# Substitutions in a minibinder against a DinB-like protein

The target is a DinB-like domain-containing protein from an unclassified Geomicrobium.

Target sequence: MQHDAFINDEVTQLCRLNDTTLTAPIAPEKWSIKEIIGHMYYWDGYLCEHVLPYIEESVSLPEFPSHDEFNQKAMEKIQRRSPKEVLQQFLRQRRKLITAFSKHPDSLVFTIREGLEDVPYTIQQLRHDFLEHDEHHLLQIRQFLSDRSVDSPNS

Starting binder: SPSEIAALSPLRILLAARRSASTPAARERVRSGTSPRLQRARAFYDLTDREFRAYLSMSDEELRRLAEEAQREKDEWLASR

Backbone model:
């Protein structure tokens, strides 16, 4: 998909940044680029491993894990990895995710458990939700890099 | 601005949660930010407490206006690629 190519291109460009830039928090109390991409990597992995292989029409899938706990575990898992390793892992995982989505028609309807309810989704809706999530994070990264360039262009 | 565009999805989720809250208890969970839907959004989008509370304090009209501006800026951003 054209938008997935954009995401991959943006992350490929991030691989050119130095480790100091890639590990700096993008703002107080916020993740760094490494942590953001690692977060996206593990959620892509969750979809590839636990969601997309099990989708069948009208099948109900288990509830997504606690987002806070999943995110915390993702941060622990990448703690000792270099930022460039994390970015490269994301790029490989994203290629797998794109392939996994392509195995299903966009209109295929399934459900995901949310508490006591089975909430309907299509493949298109799931992909779109994760695409908006990607855009959110990449725009924040872009803002961080723009601010950093202005703050120290000649120093 | 990129930071305004990045706010678009959390803003739309909050507006949707406000529209769907039909009981006093549901409205209170949305107002206080304790609803499961809003907590998942906070975590998924990595919002700080300050950011999250700022959105919660806005009226529907303020949220709609900000979301409309963010959508327009995002469209311009995507077109410039």
């Amino acid at each position: 998909m054209q938008h997935d190519a954009f995401i991959n291109d943006e992350v490929t460009q991030l691989c050119r940044l130095n480790d100091t830039t890639l590990t700096a928090p993008i703002a107080p109390e916020k993740w760094s680029i490494k942590e953001i991409i690692g977060h996206m990597y593990y959620w892509d992995g969750y979809l590839c491993e636990h969601v997309l292989p099990y989708i069948e029409e009208s099948v109900s899938l288990p509830e997504f894990p606690s987002h806070d706990e999943f995110n915390q575990k993702a941060m622990e898992k990448i703690q000792r990895r270099s930022p460039k390793e994390v970015l490269q892992q994301f790029l490989r995982q994203r290629r797998k995710l794109i392939t996994a989505f392509s195995k299903h028609p966009d209109s295929l309807v399934f459900t995901i458990r949310e508490g006591l309810e089975d909430v309907p989704y299509t493949i298109q809706q799931l992909r779109h939700d994760f695409l908006e999530h990607d855009e959110h994070h990449l725009l924040q990264i872009r803002q961080f890099l723009s601010d950093r360039s202005v703050d120290s262009p000649n120093s | 601005s990129p930071s305004e565009i990045a706010a678009l999805s959390p803003l739309r989720i909050l507006l949707a949660a406000r529209r769907s809250a039909s009981t006093p208890a549901a409205r209170e969970r949305v107002r206080s930010g304790t609803s499961p839907r809003l907590q998942r959004a906070r975590a998924f989008y990595d919002l700080t407490d300050r950011e999250f509370r700022a959105y919660l304090s806005m009226s529907d009209e303020e949220l709609r206006r900000l979301a409309e501006e963010a959508q327009r800026e995002k469209d311009e951003w995507l077109a410039s690629r």

All structures and binding effects described here are computed, not measured.

## Ala43→Ser, Asp46→His

Problem: How do these substitutions affect the starting binder, our first template?

Solution: Predicted binding is reduced, so the template stays. Ser43 trades packing against target Asp68 for a hydrogen bond, while His46 keeps aspartate's contacts with target Lys30 and Trp31. Neither clearly explains the loss.

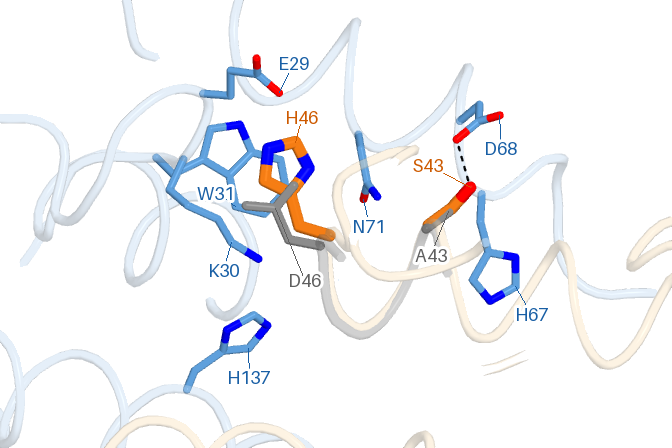
Ala43→Ser and Asp46→His near target Asp68 and Trp31, with old side chains gray, new ones orange and target residues blue. Each close-up shows one of several predicted models, with close polar atoms joined by dashes; some don't hold up in repeat predictions, and the text doesn't count them.

## Ile5→Ala, Arg81→Val

Problem: What do smaller side chains near both binder ends do?

Solution: This better predicted binder becomes the template. Ala5 still touches target Leu139. Val81 keeps target Phe6, giving up a salt bridge to target Glu10 but possibly relieving repulsion from target Arg142.

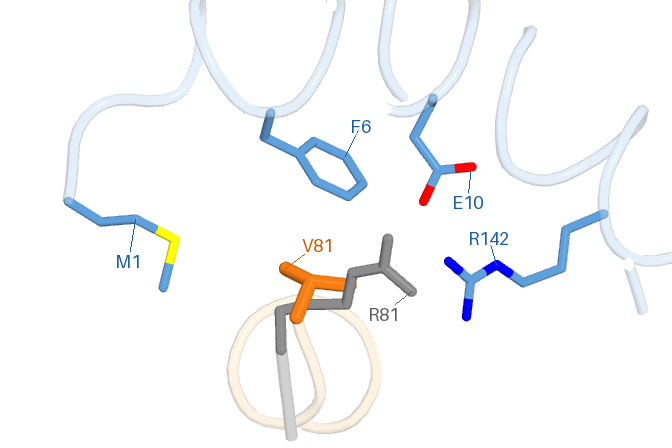
Arg81→Val beside target Phe6, Glu10 and Arg142.

## Ser3→Asn, Ser9→His, Lys74→Leu

Problem: What follows from exchanging these polar binder residues?

Solution: The candidate is a poorer predicted binder. Packing replaces both Ser9's hydrogen bond to target Glu132 and Lys74's salt bridge to target Glu135. Asn3 leaves target Gln143, and the binder shifts. These acidic partners may prefer the original polar pairings.

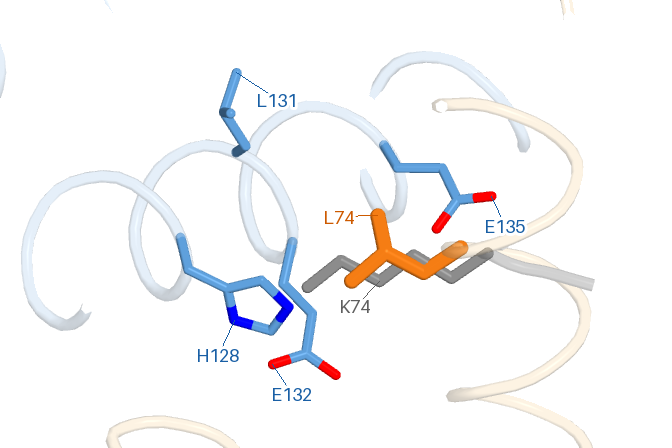
Lys74→Leu near target Glu132 and Glu135, with the old binder superimposed on the new pose.

## Glu4→Arg, Phe44→Asp, Val81→Arg

Problem: How does the binder fare with two arginines and an acid replacing its phenyl ring at 44?

Solution: Predicted binding is improved, giving a new template. Phe44 lay against target Trp43, His67, Phe130 and His133. Asp44 instead hydrogen-bonds to target His67 and Asn71 and adds a backbone bond to target His137, suggesting that a carboxylate suits this histidine-rich site. Credit is uncertain, since Arg81 also regains target Glu10; Arg4 makes no lasting contact.

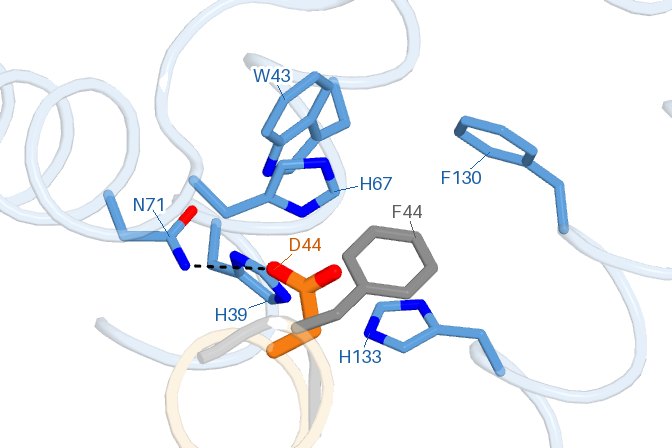
Phe44→Asp among target His39, His67, Asn71 and His133.

## Arg53→Glu, Arg65→Glu

Problem: Does reversing two charges on the binder's helices matter?

Solution: Predicted binding is essentially unchanged, and the template stays. Neither position engages the target before or after.

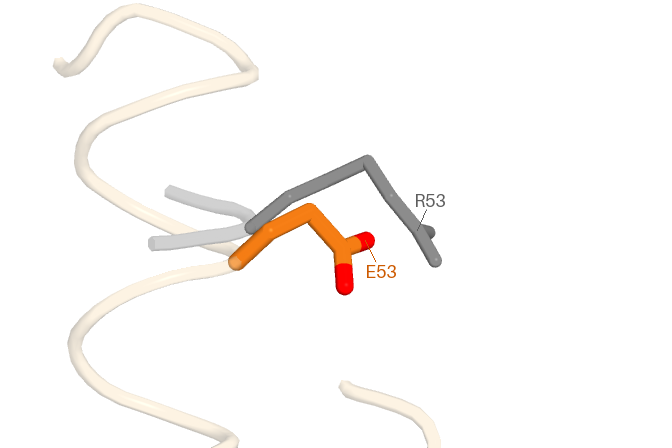
Arg53→Glu, with no target residue nearby.

## Pro10→Met, Glu73→Lys

Problem: What about methionine in the binder's first helix and lysine in its fifth?

Solution: The pair is predicted to be tolerated, but is not adopted. Pro10's packing against target His136 and Glu73's glancing contacts disappear, while binder Arg37 gains a salt bridge to target Glu114, perhaps compensating.

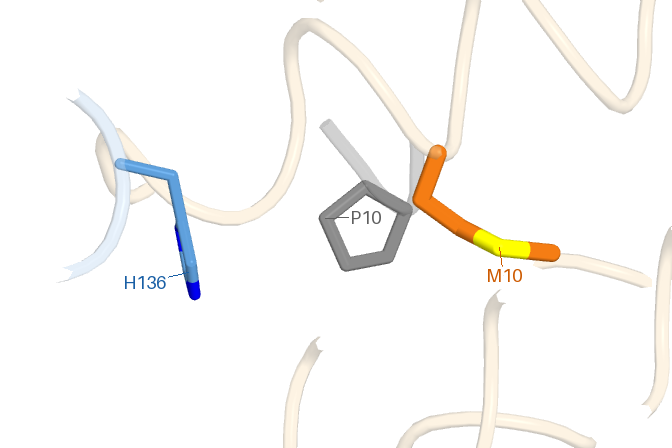
Pro10→Met beside target His136.

## Ala5→Ser, Thr48→Ile

Problem: Suppose one binder loop gains a hydroxyl and another loses one?

Solution: Predicted binding is sharply reduced. Ala5 had no stable contact, while Thr48 rested against target Lys30. The candidate cannot be placed reliably, leaving the cause unclear.

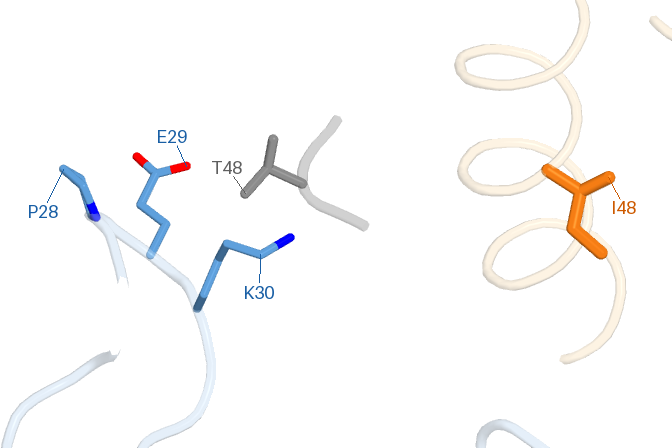
Thr48→Ile overlaid on the template's pose, near target Glu29 and Lys30.

## Ala43→Trp, Lys74→Asn, Trp77→Glu

Problem: What happens when the binder gains one tryptophan and loses another, along with a lysine?

Solution: This is predicted to be very damaging, with no dependable complex. Ala43 fitted against target His67 and Asp68, where tryptophan may be too bulky. Lys74 paired with target Glu135, and Trp77 covered target Phe6, Leu138 and Leu139, a hydrophobic patch probably unsuited to glutamate.

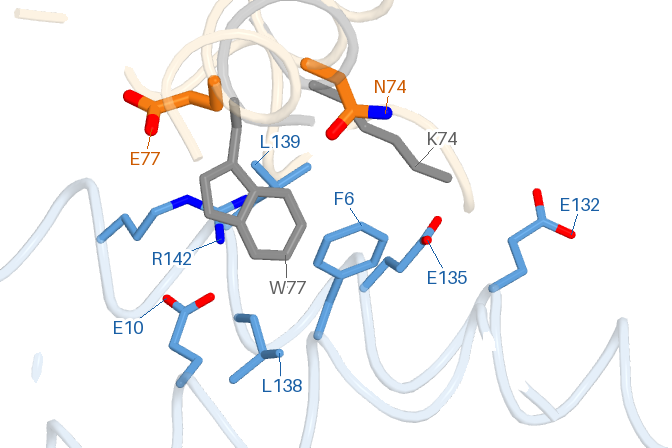
Trp77→Glu and Lys74→Asn near target Phe6, Glu135 and Leu139.

## Tyr45→Glu, Leu47→Ile

Problem: How does another acid beside binder Asp44 fare, together with a leucine isomer?

Solution: A far poorer predicted binder results, its placement uncertain. Tyr45 lay against target His133 and His136, whereas Leu47 only grazed target Lys30, so losing the ring seems the likelier cause.

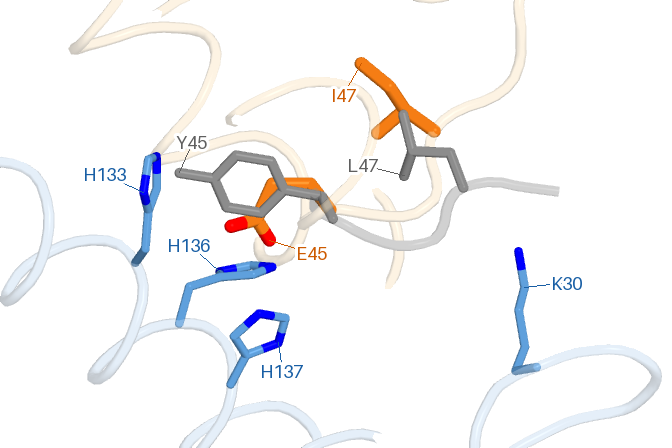
Tyr45→Glu and Leu47→Ile near target Lys30, His133 and His136.

## Tyr45→Asn, Thr48→Val

Problem: And a neutral amide at binder position 45, with valine at 48?

Solution: Predicted binding is greatly reduced, and no trustworthy pose emerges. Tyrosine's packing on the target histidines may again be missed, although Thr48, beside target Lys30, also loses its hydroxyl.

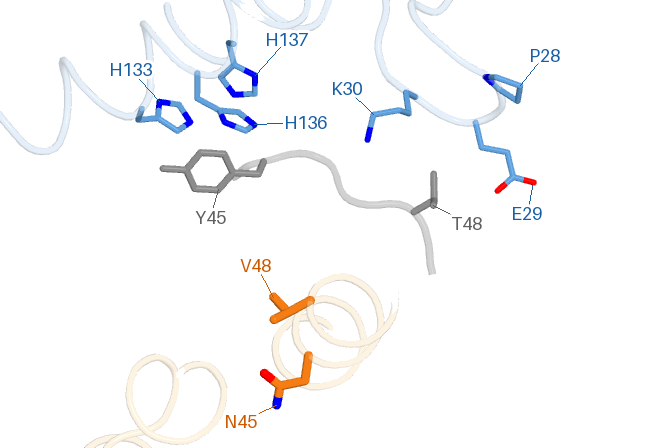
Tyr45→Asn and Thr48→Val overlaid on the template's pose, near target His133, His136 and Lys30.

## Ala6→Lys, Glu51→Gly, Ala70→Gln

Problem: What if two binder alanines grow and a glutamate shrinks?

Solution: The combination is predicted to be severely damaging, leaving the pose unresolved. The alanines had little or no target contact. Glycine cannot reproduce Glu51's salt bridge to target Lys30 and may loosen the binder's fourth helix.

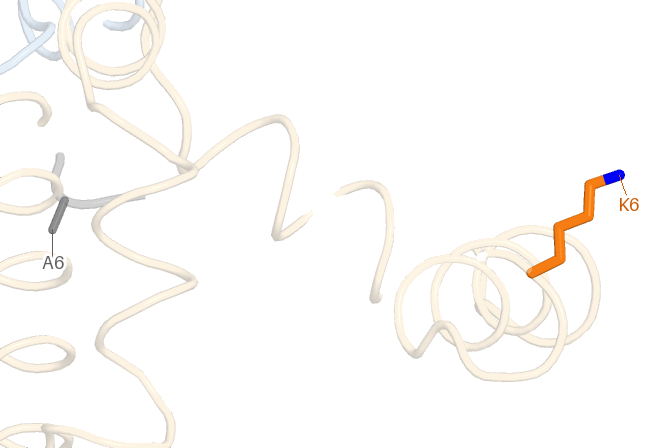
Ala6→Lys overlaid on the template's pose, with no target residue nearby.

## Leu8→Val, Asp44→Arg

Problem: What does a positive charge at binder position 44 do, alongside a shorter residue 8?

Solution: Predicted binding is much reduced. Arg44 reaches the backbone of target Asp129 but loses aspartate's bonds to target His39, His67, Asn71 and His137, probably the main cost. Val8 loses only a faint contact.

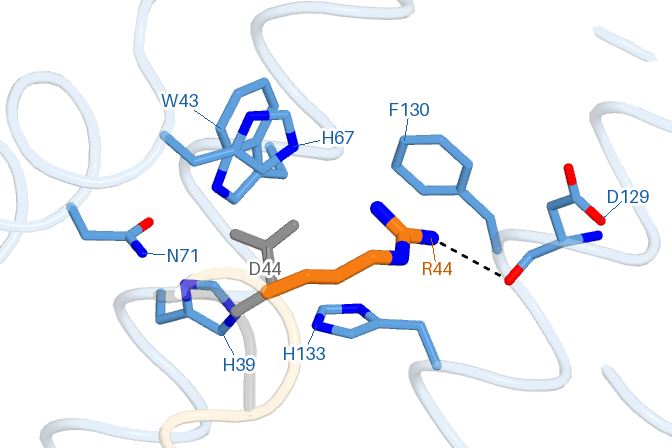
Asp44→Arg among target His39, His67, Asn71 and Asp129.

## Ala43→Gln, Asp44→Asn

Problem: How do neighboring amides behave in the binder's third helix?

Solution: They make a much poorer predicted binder. Asn44 still bonds to target His67 but loses target His39, and both positions lose target Asn71. Either the missing charge or glutamine's bulk could be responsible.

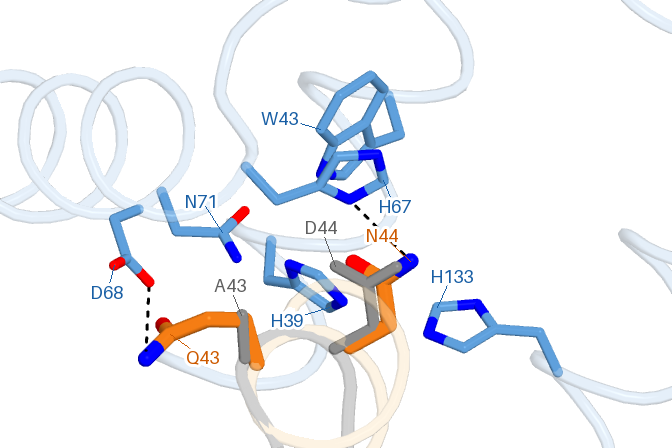
Asp44→Asn and Ala43→Gln near target His39, His67, Asp68 and Asn71.

## Asp46→Glu, Lys74→Arg, Arg81→Lys

Problem: What comes of substitutions that preserve every binder charge?

Solution: They are predicted to be highly damaging, with no reliable placement. Asp46 hydrogen-bonded to target Lys30 and Trp31, while Lys74 and Arg81 formed salt bridges. Side-chain geometry apparently matters beyond charge.

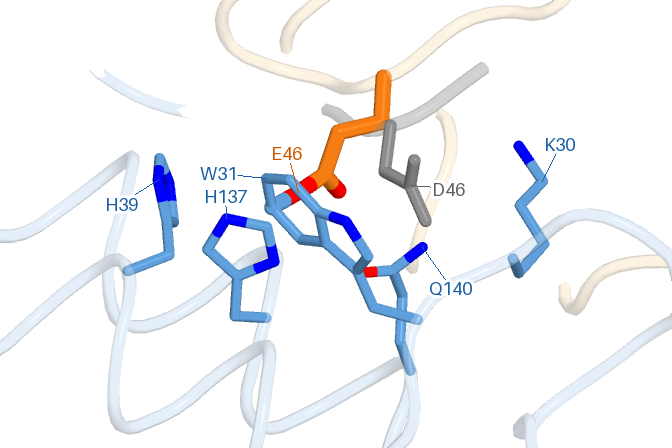
Asp46→Glu beside target Lys30 and Trp31.

## Leu8→Met, Asp46→Thr, Arg81→Glu

Problem: Suppose an acid moves from binder position 46 to 81, with methionine at 8?

Solution: Predicted binding is strongly reduced. Thr46 lacks aspartate's bond to the backbone of target Trp31, Glu81 cannot pair with target Glu10, and binder Asp44 loses target Asn71. Each may contribute; Met8 remains peripheral.

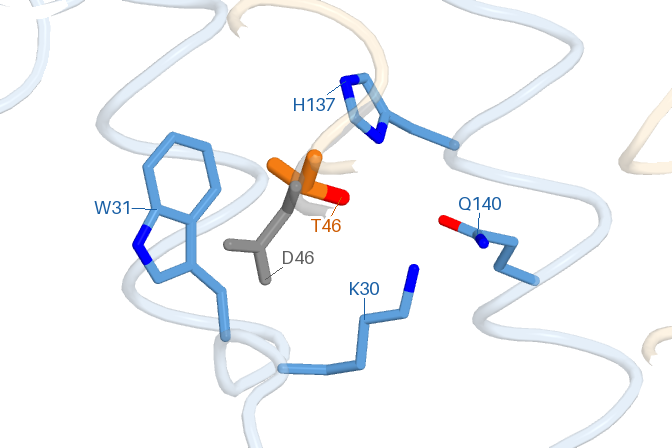
Asp46→Thr beside target Lys30 and Trp31.

## Asp44→Phe, Asp46→Asn, Lys74→Arg

Problem: What if the binder's phenylalanine returns, accompanied by asparagine and arginine?

Solution: This candidate is a far poorer predicted binder. Phe44 recovers aromatic packing but forfeits hydrogen bonds to target His67 and Asn71, and Asn46 loses the bond to target Trp31. Arg74 retains the salt bridge, pointing suspicion toward the missing aspartates.

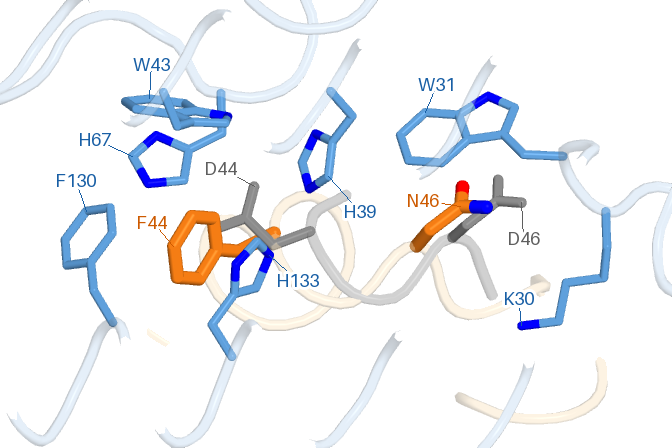
Asp44→Phe and Asp46→Asn near target Trp31, Trp43 and His67.

## Asp44→Phe, Asp46→Gly, Trp77→Arg

Problem: How does that phenylalanine fare with glycine at 46 and arginine at 77?

Solution: Predicted binding is drastically reduced, without a credible pose. Removing both binder carboxylates and the tryptophan covering target Phe6 probably disrupts separate anchors at once.

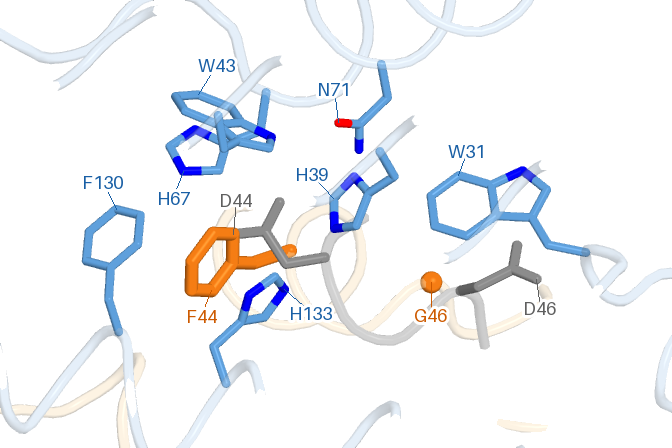
Asp44→Phe and Asp46→Gly near target Trp31, His39 and His67.

## Arg42→Lys, Glu73→Asn

Problem: What do these substitutions at the interface's margins do?

Solution: They are predicted to be advantageous and are kept. Binder position 42 still lacks a steady partner, and 73 still only brushes target Leu139 and Gln143, so contacts do not explain the gain.

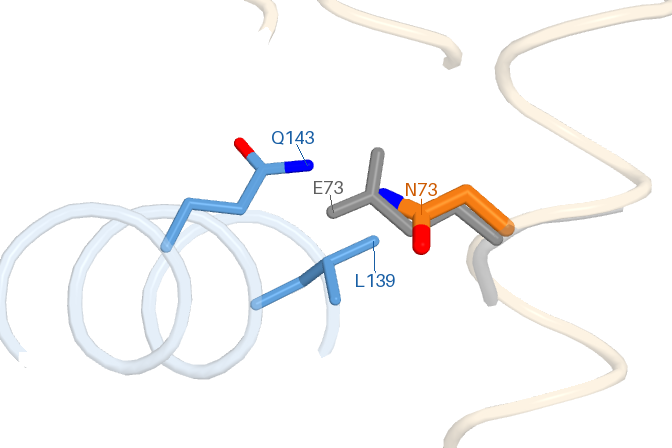
Glu73→Asn near target Leu139 and Gln143.

## What the predictions favor

The best design carries Glu4→Arg, Ile5→Ala, Arg42→Lys, Phe44→Asp and Glu73→Asn. It is a far better predicted binder than the start, with a confidently modelled interface.

Final binder: SPSRAAALSPLRILLAARRSASTPAARERVRSGTSPRLQRAKADYDLTDREFRAYLSMSDEELRRLAEEAQRNKDEWLASR

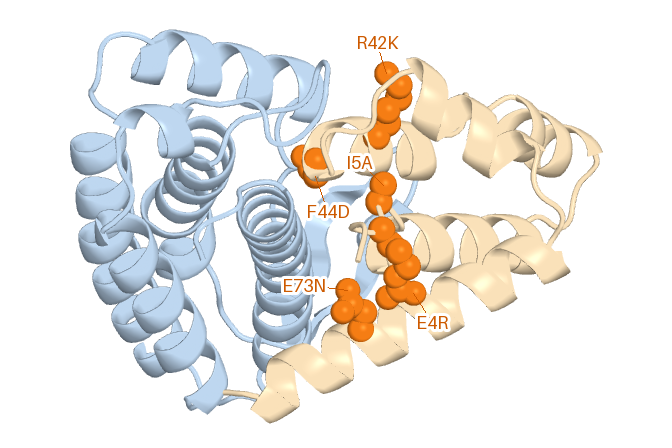
The final complex, with the target pale blue, the binder pale orange and substituted side chains as orange spheres.

The predictions favor a binder centered on positions 43 to 46: a small alanine against target His67 and Asp68, aspartate among the target histidines, tyrosine against target His133 and His136, and another aspartate bonding to the backbone of target Trp31. Around these, binder Thr48 and Glu51 meet target Lys30, binder Arg40 and Lys74 pair with target Glu114 and Glu135, and binder Trp77 covers the hydrophobic patch around target Phe6.

Because substitutions always come in groups here, individual preferences remain inferences. The predictions argue against enlarging binder Ala43, removing the rings at 45 and 77, making Thr48 hydrophobic, breaking the salt bridges at 51 and 74, or replacing either aspartate, even with a close chemical relative.